Mutating an antibody Fv against a MORN repeat protein

The starting design was an antibody Fv modelled lying across the β-strands of a MORN repeat variant from candidate phyla bacteria. All structures and binding changes here were computed, and none was measured. HC and LC mark the antibody's heavy and light chains, and numbering is sequential along each chain.

Target: MAGIFLEEQRLWSAKGTYIDEKGRKIKATGETEVLFKKGKITIETTMRLPVKANKMLELKNIYHVKPVKKGRHETEWESKNPTSGNFKGKFLIAGTYIVSTYISTDNKYTGFETFEFRQDGSYMNKGCLFFGDNKVSEWEMVLS

Starting design: VH: EVQLQQSGPELVKPGASVKVSCKASGYNFLRYSMYWVKQNHGESLEWIAYILPGDGITFYNQKFQGKATVTLDKSSSTAFMHLNSLTSEDSAVYYCARRFFGFQFWGQGTLVTVSA VL: QAVVTQESALTTSPGETVTLTCRSSTGAVGEGQFANWVQEKPDHLFSGLIGVVDYRAPGVPARFSGSLTGDKAVLTITGAQTEDEAIYFCALRLNSQWVFGGGTKLTVL

Structure prediction before any mutation:
């Protein structure tokens, strides 16, 4: 059940809340597209944040995910992003949850997020990003 | 087989409105985004907007804010684009396209002609 | 306004390899610009060839490939065929907008 996000080729729409480093609560929208091609998984994400009247900040990422091998509950991913930097991480599948932990390649940023599979077929995504010991952002998004 | 069938050509007067439809078939309409594109004379393309059919979230090219409104009807698997306050600059062929990593499938186009 | 620039026209012959380029006025084209390639054949027949740099759409011939080279996105047609005569558009995601290039008219003689 929780693995469907990594196993189904589709678009997921996202909406929820983003909290910036100053604690400001921002309504967020976005999209996530999951592509399968011959065992390779590519995830394209966009999060849109209306940070001022008539100004939209867009956070875009592409994730290259290794296939989850038969009988395993984890896989590795990496991303390269000219705006936010390069990351590597893992997806861990645990019951109704997918857990991801990750670190920037310069080791300055770490992140943690969960995707909880819900009975209506959606995911609750929660996460946070740190610079060293300091929380930089957090989010709570429903994917449907 | 994925198909996007658009409504027929429109001939309208300046100041009028038009509504272009794009009926999708051959795939799960709720799981892929729908895009709208304008092809100007001189054959250039401009992105207008896209809509996420699951929750109806839309995003627009700044140039088309206030000009175009995109909507959908889940039950008929049909996307719509409404253009208001038409001028001769709006005369063009308008396309719907399904994007998933690529702009893979396109409608046949709808010619809109704005003539006094 | 961001501008996407492509060659206006290119001529090739059957069996030759041809390279089309796509540049952004805002800077280097990387994975985060979501480069897309679209083909327009006569009578406004549009189809997507390549998505997100190098993803070949289902049914697209293997002679079409996408890549990033230097600061630009590249479409390569390896062993061009007469039916490849078309207009090729690049689209990039720039400054929260999708921007199409002006298109490259490819002639195959």
């Amino acid at each position: 059940m929780a693995g469907i996000f990594l196993e189904e080729q589709r678009l997921w729409s996202a909406k929820g809340t983003y909290i910036d480093e100053k604690g400001r609560k921002i309504k967020a929208t976005g999209e996530t597209e999951v592509l399968f091609k011959k065992g390779k998984i590519t995830i394209e994400t966009t999060m849109r944040l209306p940070v001022k009247a008539n100004k939209m900040l867009e956070l875009k990422n592409i994730y290259h995910v290794k296939p989850v091998k038969k009988g395993r509950h984890e896989t590795e991913w990496e991303s390269k992003n000219p705006t936010s930097g390069n990351f590597k991480g893992k997806f861990l599948i645990a019951g109704t949850y997918i857990v991801s932990t990750y670190i920037s390649t310069d080791n300055k940023y770490t992140g943690f997020e969960t995707f909880e599979f819900r009975q209506d077929g959606s995911y609750m995504n929660k996460g946070c990003l740190f610079f060293g010991d300091n929380k930089v952002s957090e989010w709570e998004m429903v994917l449907s | 087989e994925v198909q996007l069938q658009q409504s027929g050509p429109e001939l309208v007067k300046p100041g009028a409105s038009v509504k272009v439809s794009c009926k999708a078939s051959g795939y799960n309409f709720l799981r892929y985004s729908m895009y709208w594109v304008k092809q100007n004379h001189g054959e250039s393309l401009e992105w207008i907007a896209y809509i996420l059919p699951g929750d109806g979230i839309t995003f627009y090219n700044q140039k088309f804010q206030g000009k175009a409104t995109v909507t959908l009807d889940k039950s008929s698997s049909t996307a719509f684009m409404h253009l208001n306050s038409l001028t001769s600059e709006d005369s063009a062929v308008y396309y719907c396209a399904r994007r998933f990593f690529g702009f893979q499938f396109w409608g046949q186009g709808t010619l809109v002609t704005v003539s006094a | 306004q961001a501008v996407v620039t492509q060659e206006s026209a290119l001529t090739t012959s059957p069996g030759e390899t041809v390279t089309l380029t796509c540049r952004s006025s805002t800077g280097a084209v990387g994975e985060g610009q979501f480069a897309n390639w679209v083909q327009e054949k006569p009578d406004h027949l549009f189809s997507g060839l390549i998505g997100v740099v190098d993803y070949r759409a289902p049914g697209v011939p293997a002679r079409f490939s996408g890549s990033l080279t230097g600061d630009k996105a590249v479409l390569t047609i390896t062993g061009a065929q007469t039916e490849d005569e078309a207009i090729y558009f690049c689209a990039l995601r720039l400054n929260s907008q999708w921007v199409f290039g002006g298109g490259t008219k490819l002639t195959v003689l």

In CDR-H3, HC F100 and F101 lay around target E33 and L35, while HC R99 formed salt bridges with target E33 and E44. CDR-H1 and H2 covered target L11, S13 and E31, and the LC sat over target E58, K60 and I62. This was the first lead.

The first design was HC F100→L, replacing a ring that rested on target Q9, R10, E33, V34 and L35. According to the prediction, it held the target about as well as before. Leucine reached target L11 but lost V34 and L35, suggesting that another hydrophobe can fill this spot. The phenylalanine stayed.

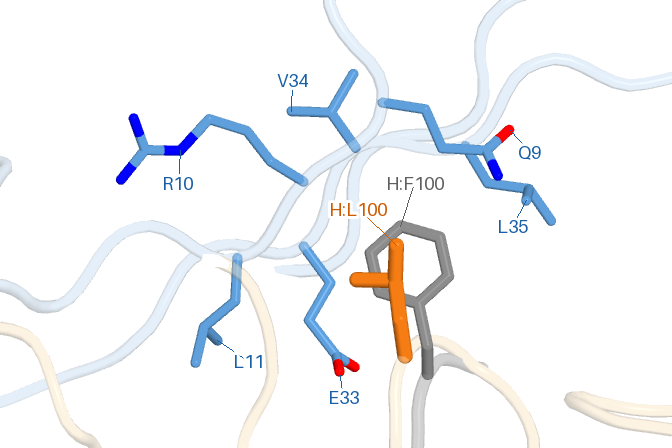
HC F100→L near target Q9, R10, L11, E33, V34 and L35, with the old side chain gray, the new one orange and target residues blue. Each close-up shows one of several predicted models, with close polar atoms joined by dashes; the text follows the consensus of the predictions, so the two can differ.

LC A28→P changed a CDR-L1 residue with no stable target contact. This binder was predicted to match the current lead. Proline made no lasting contact either, which probably explains it, and was not kept.

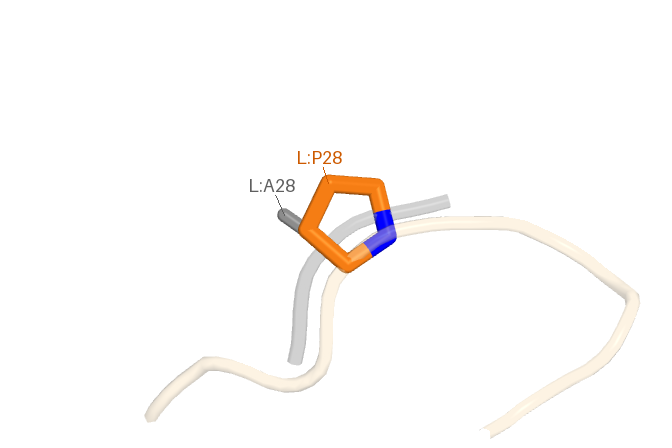
LC A28→P, with no target residue close enough to draw.

Next came HC I57→E, HC F100→Y, LC E31→A and LC R56→Q. The original residues, respectively, touched target T29, covered the patch around target V34, hydrogen-bonded to target H64 and grazed target K37. The short version: likely much worse binding. The model could not place this binder reliably, and no single mutation can be blamed. All were dropped.

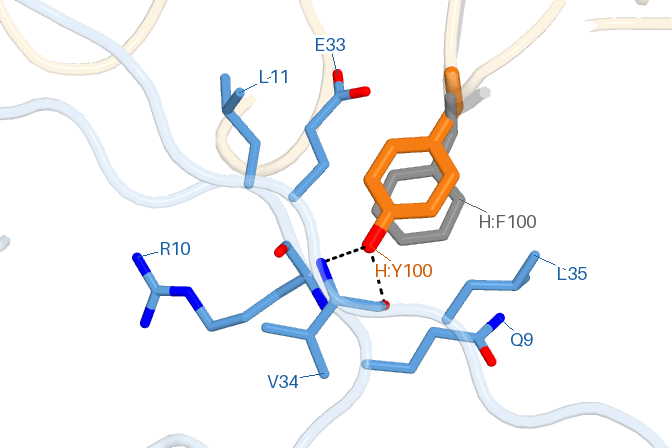
HC F100→Y near target Q9, R10, L11, E33, V34 and L35.

Another design combined HC Y32→K, HC L52→Y, LC F34→N and LC Y55→N. HC Y32 had brushed target Q9 and L11, and HC L52 lay against target L11, S13 and E31. LC F34 covered target E44, K60 and I62, and LC Y55 met target L35. Predicted affinity fell sharply, with no dependable binding position. Losing aromatic surface or crowding the leucine's site could have contributed. The lead was unchanged.

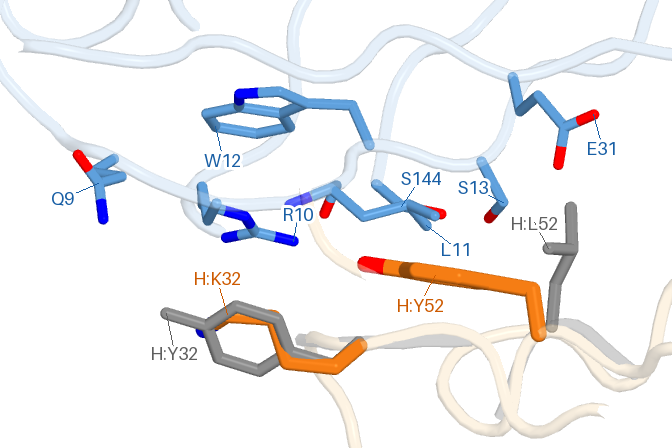
HC L52→Y and Y32→K, laid onto the earlier design's pose, near target Q9, R10, L11, W12, S13 and E31.

HC I57→L was then joined by LC F34→Q, R93→N and S96→T. HC I57 touched target T29 and LC F34 covered target E44, K60 and I62. LC R93 paired with target E58, beside target R48 and K60, and LC S96 also touched E58. The prediction had this binder holding the target less well, so it was dropped. The glutamine hydrogen-bonded to target E44 and K60 but left I62, and the E58 salt bridge vanished. Perhaps the new polar contacts could not repay those losses.

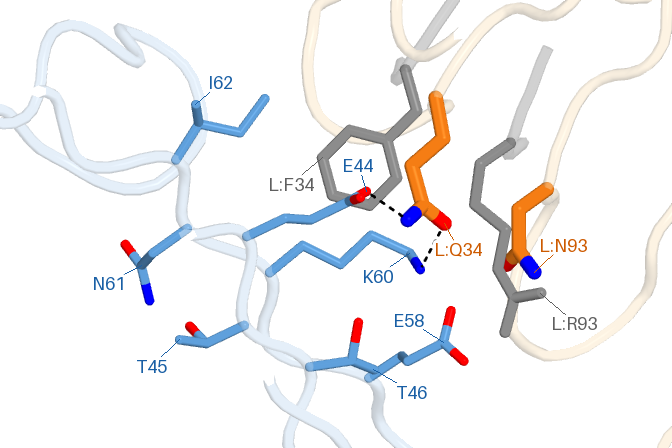
LC F34→Q and R93→N near target E44, E58, K60 and I62.

LC S96→D altered only the CDR-L3 serine against target E58. It was predicted to outperform the current lead and replaced it. Aspartate also touched target M56, and LC N95 gained a hydrogen bond to that residue's backbone. A better-seated loop is plausible, but an acid beside a glutamate is not an obvious improvement.

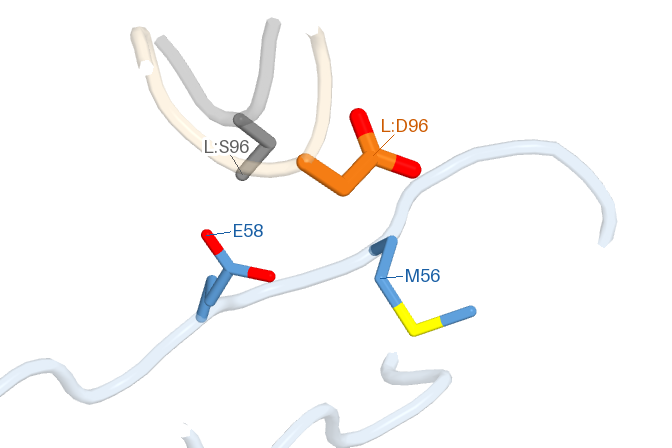
LC S96→D near target M56 and E58.

HC F101→I replaced a residue that lay on target E33, L35, T42, I43 and E44 and hydrogen-bonded to E33 through the backbone. In short, binding was likely far worse, and the phenylalanine stayed. No reliable pose emerged. Isoleucine is hydrophobic too, so the ring's broad, flat shape probably mattered.

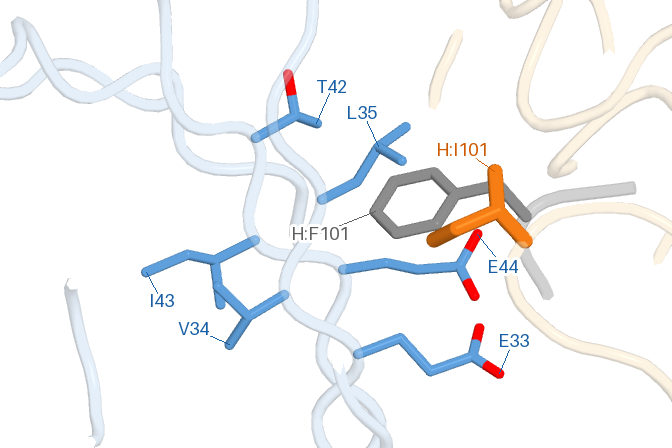
HC F101→I near target E33, V34, L35, T42, I43 and E44.

HC S33→K lengthened a CDR-H1 residue that only just reached target L11 and E33. Computed affinity increased, making this the current lead. Lysine lay along target L11 and formed salt bridges with target E31 and E33. A long, positive side chain apparently suited this acidic patch, even though HC F101 lost its backbone hydrogen bond.

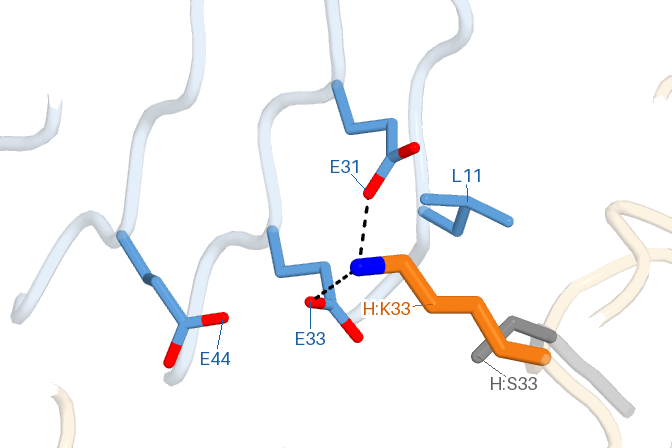
HC S33→K near target L11, E31, E33 and E44.

The next design carried HC R31→D, HC Y50→R, LC Q33→Y and LC D96→F. HC R31 had a salt bridge to target E8, lay on R10 and bonded to the L11 backbone. HC Y50 hydrogen-bonded to target E31 and R48, LC Q33 skimmed target P82, and LC D96 touched target E58. According to the prediction, it held the target far less well and was discarded. The antibody docked differently, with HC D31 at target K60 and HC R50 pairing with target E33 and E44. The charge changes may have favored this shift, but none was tested alone.

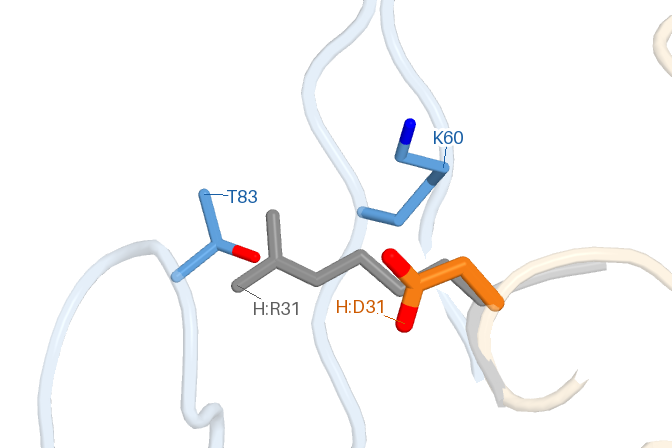
HC R31→D near target K60 and T83, with the earlier binder laid onto this design's pose.

HC R31→Y came with LC G32→L, R93→S and D96→A. Each arginine had a salt bridge but also a positive neighbor, target R10 for HC R31 and target R48 for LC R93. LC G32 hardly reached target K60 and N81, and LC D96 sat against target E58. This binder was predicted to beat the current lead, and all four mutations were carried forward.

HC Y31 kept the contacts with target R10 and L11. LC L32 spread over target K60, N61, I62 and N81, and both it and LC S93 hydrogen-bonded to K60. LC A96 made a backbone hydrogen bond with target E58. Less charge repulsion and closer packing may have outweighed the lost salt bridges, though the credit cannot be divided.

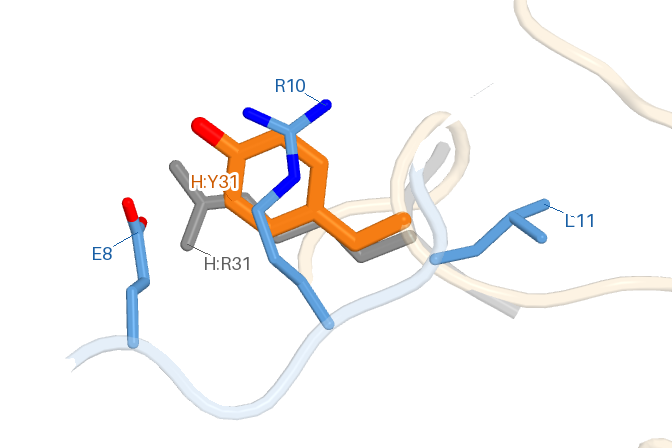
HC R31→Y near target E8, R10 and L11.

LC E31→L changed a residue that touched target I62 and hydrogen-bonded to H64. The short version: likely no change. Leucine kept only the I62 contact, so the hydrogen bond seemed dispensable. It was not adopted.

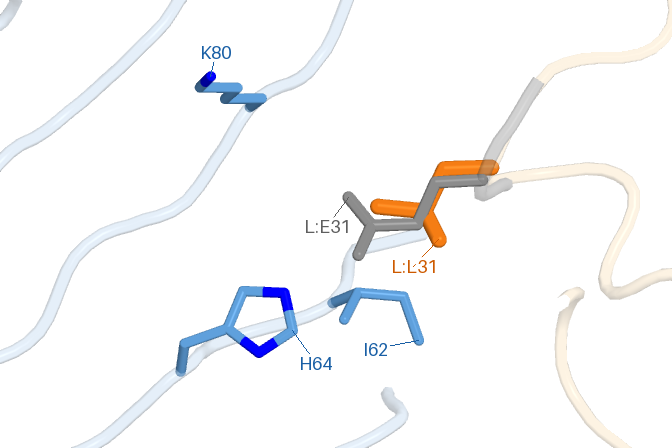
LC E31→L near target I62, H64 and K80.

LC R56→I removed a CDR-L2 positive charge near target K38. Predicted affinity was maintained, and the lead stood. Isoleucine only brushed target K37, suggesting that the repulsion had cost little.

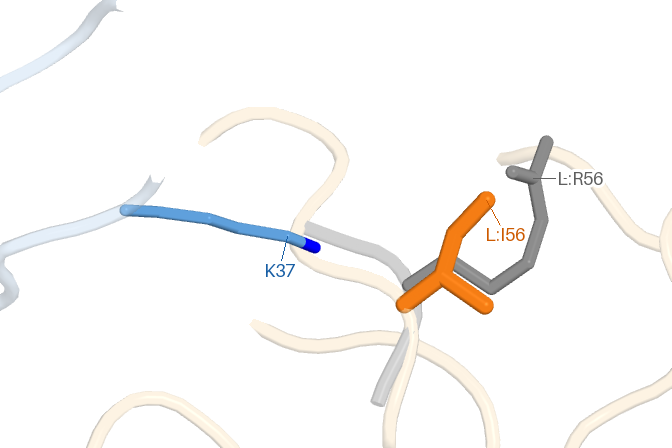
LC R56→I near target K37.

HC F100→E replaced the ring on target Q9, R10, E33, V34 and L35. The prediction made this binder much worse at holding the target, so it was dropped. Glutamate hydrogen-bonded to target Q9 but lost the packing. Since leucine was tolerated, the site probably needs nonpolar bulk, and an acid may also be repelled by target E33.

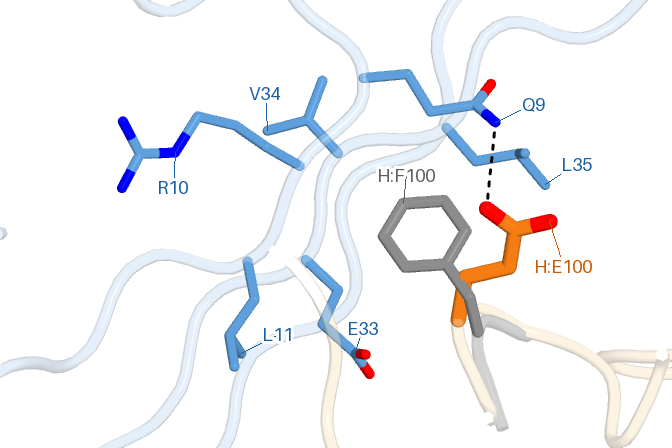
HC F100→E near target Q9, R10, L11, E33, V34 and L35.

LC L32→P swapped the leucine lying on target K60, N61, I62 and N81. It was predicted to bind on a par with the current lead and was not kept. Proline lost the backbone hydrogen bond and the N61 and I62 contacts, but reached target P82. Neither the bond nor leucine itself appeared essential.

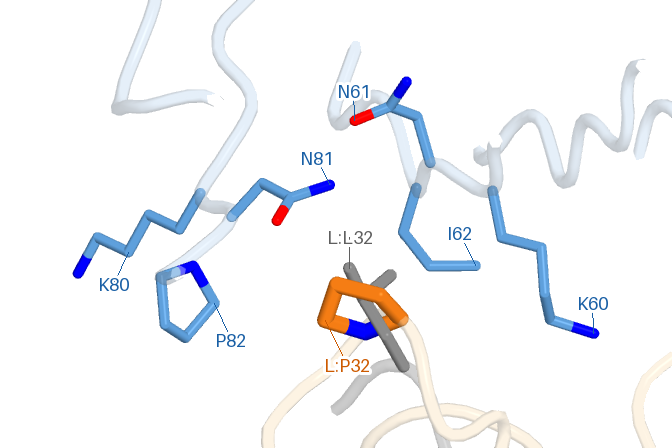
LC L32→P near target K60, N61, I62, K80, N81 and P82.

LC A96→Q enlarged the residue whose backbone bonded to target E58. In short, binding was likely unchanged, and alanine stayed. Glutamine kept that bond and added packing and a hydrogen bond at target M56. Those contacts evidently did not guarantee a gain, which leaves the earlier aspartate result partly unexplained.

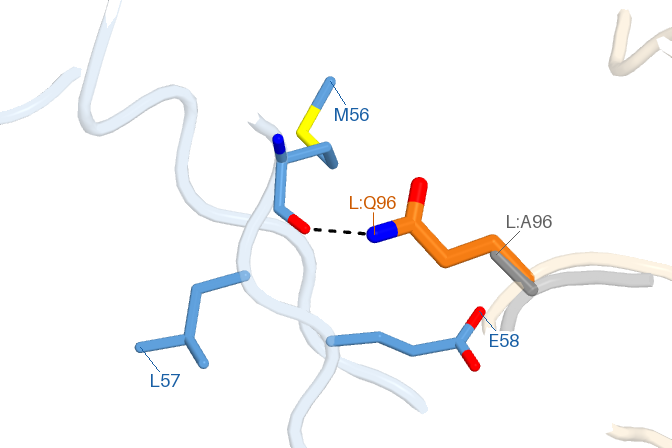
LC A96→Q near target M56, L57 and E58.

HC D55→F replaced a CDR-H2 residue that hydrogen-bonded to target S13 and touched K15. Computed affinity stayed about level, so the lead stood. The ring lay across target S13, A14, K15, V142 and S144, possibly trading the side-chain hydrogen bond for packing of similar value.

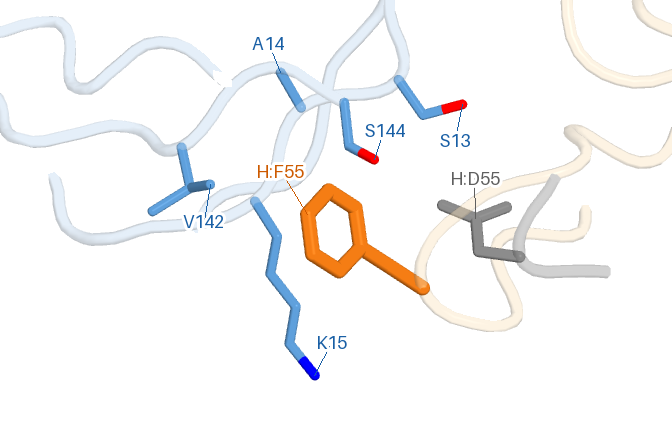
HC D55→F near target S13, A14, K15, V142 and S144.

The best design overall carried HC R31→Y and S33→K with LC G32→L, R93→S and S96→A, the last by way of aspartate. It was predicted to bind far better than the start, with a confidently modelled interface.

Final design: VH: EVQLQQSGPELVKPGASVKVSCKASGYNFLYYKMYWVKQNHGESLEWIAYILPGDGITFYNQKFQGKATVTLDKSSSTAFMHLNSLTSEDSAVYYCARRFFGFQFWGQGTLVTVSA VL: QAVVTQESALTTSPGETVTLTCRSSTGAVGELQFANWVQEKPDHLFSGLIGVVDYRAPGVPARFSGSLTGDKAVLTITGAQTEDEAIYFCALSLNAQWVFGGGTKLTVL

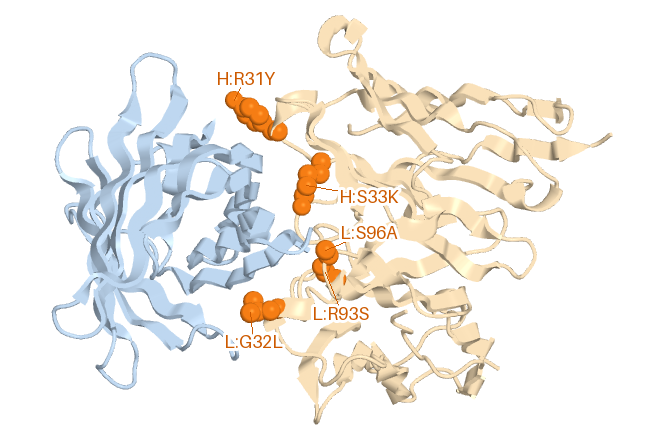
The final complex, with the target pale blue, the binder pale orange and side chains that differ from the start as orange spheres.

Against this target, the predictions favor a hydrophobic CDR-H3 around target L35, with phenylalanine at HC 101 and phenylalanine or leucine at HC 100. They favor lysine at HC 33, facing target E31 and E33, with HC R99 remaining by target E44. As a group, they favor uncharged residues at HC 31 and LC 32, 93 and 96, with leucine or proline at LC 32. HC Y50, HC L52 and LC F34 look worth keeping, though they were changed only in combinations. HC 55 and LC 28, 31 and 56 tolerated the single mutations tried, without predicted gain. The clearest things to avoid are an acid at HC 100 and isoleucine in place of the ring at HC 101.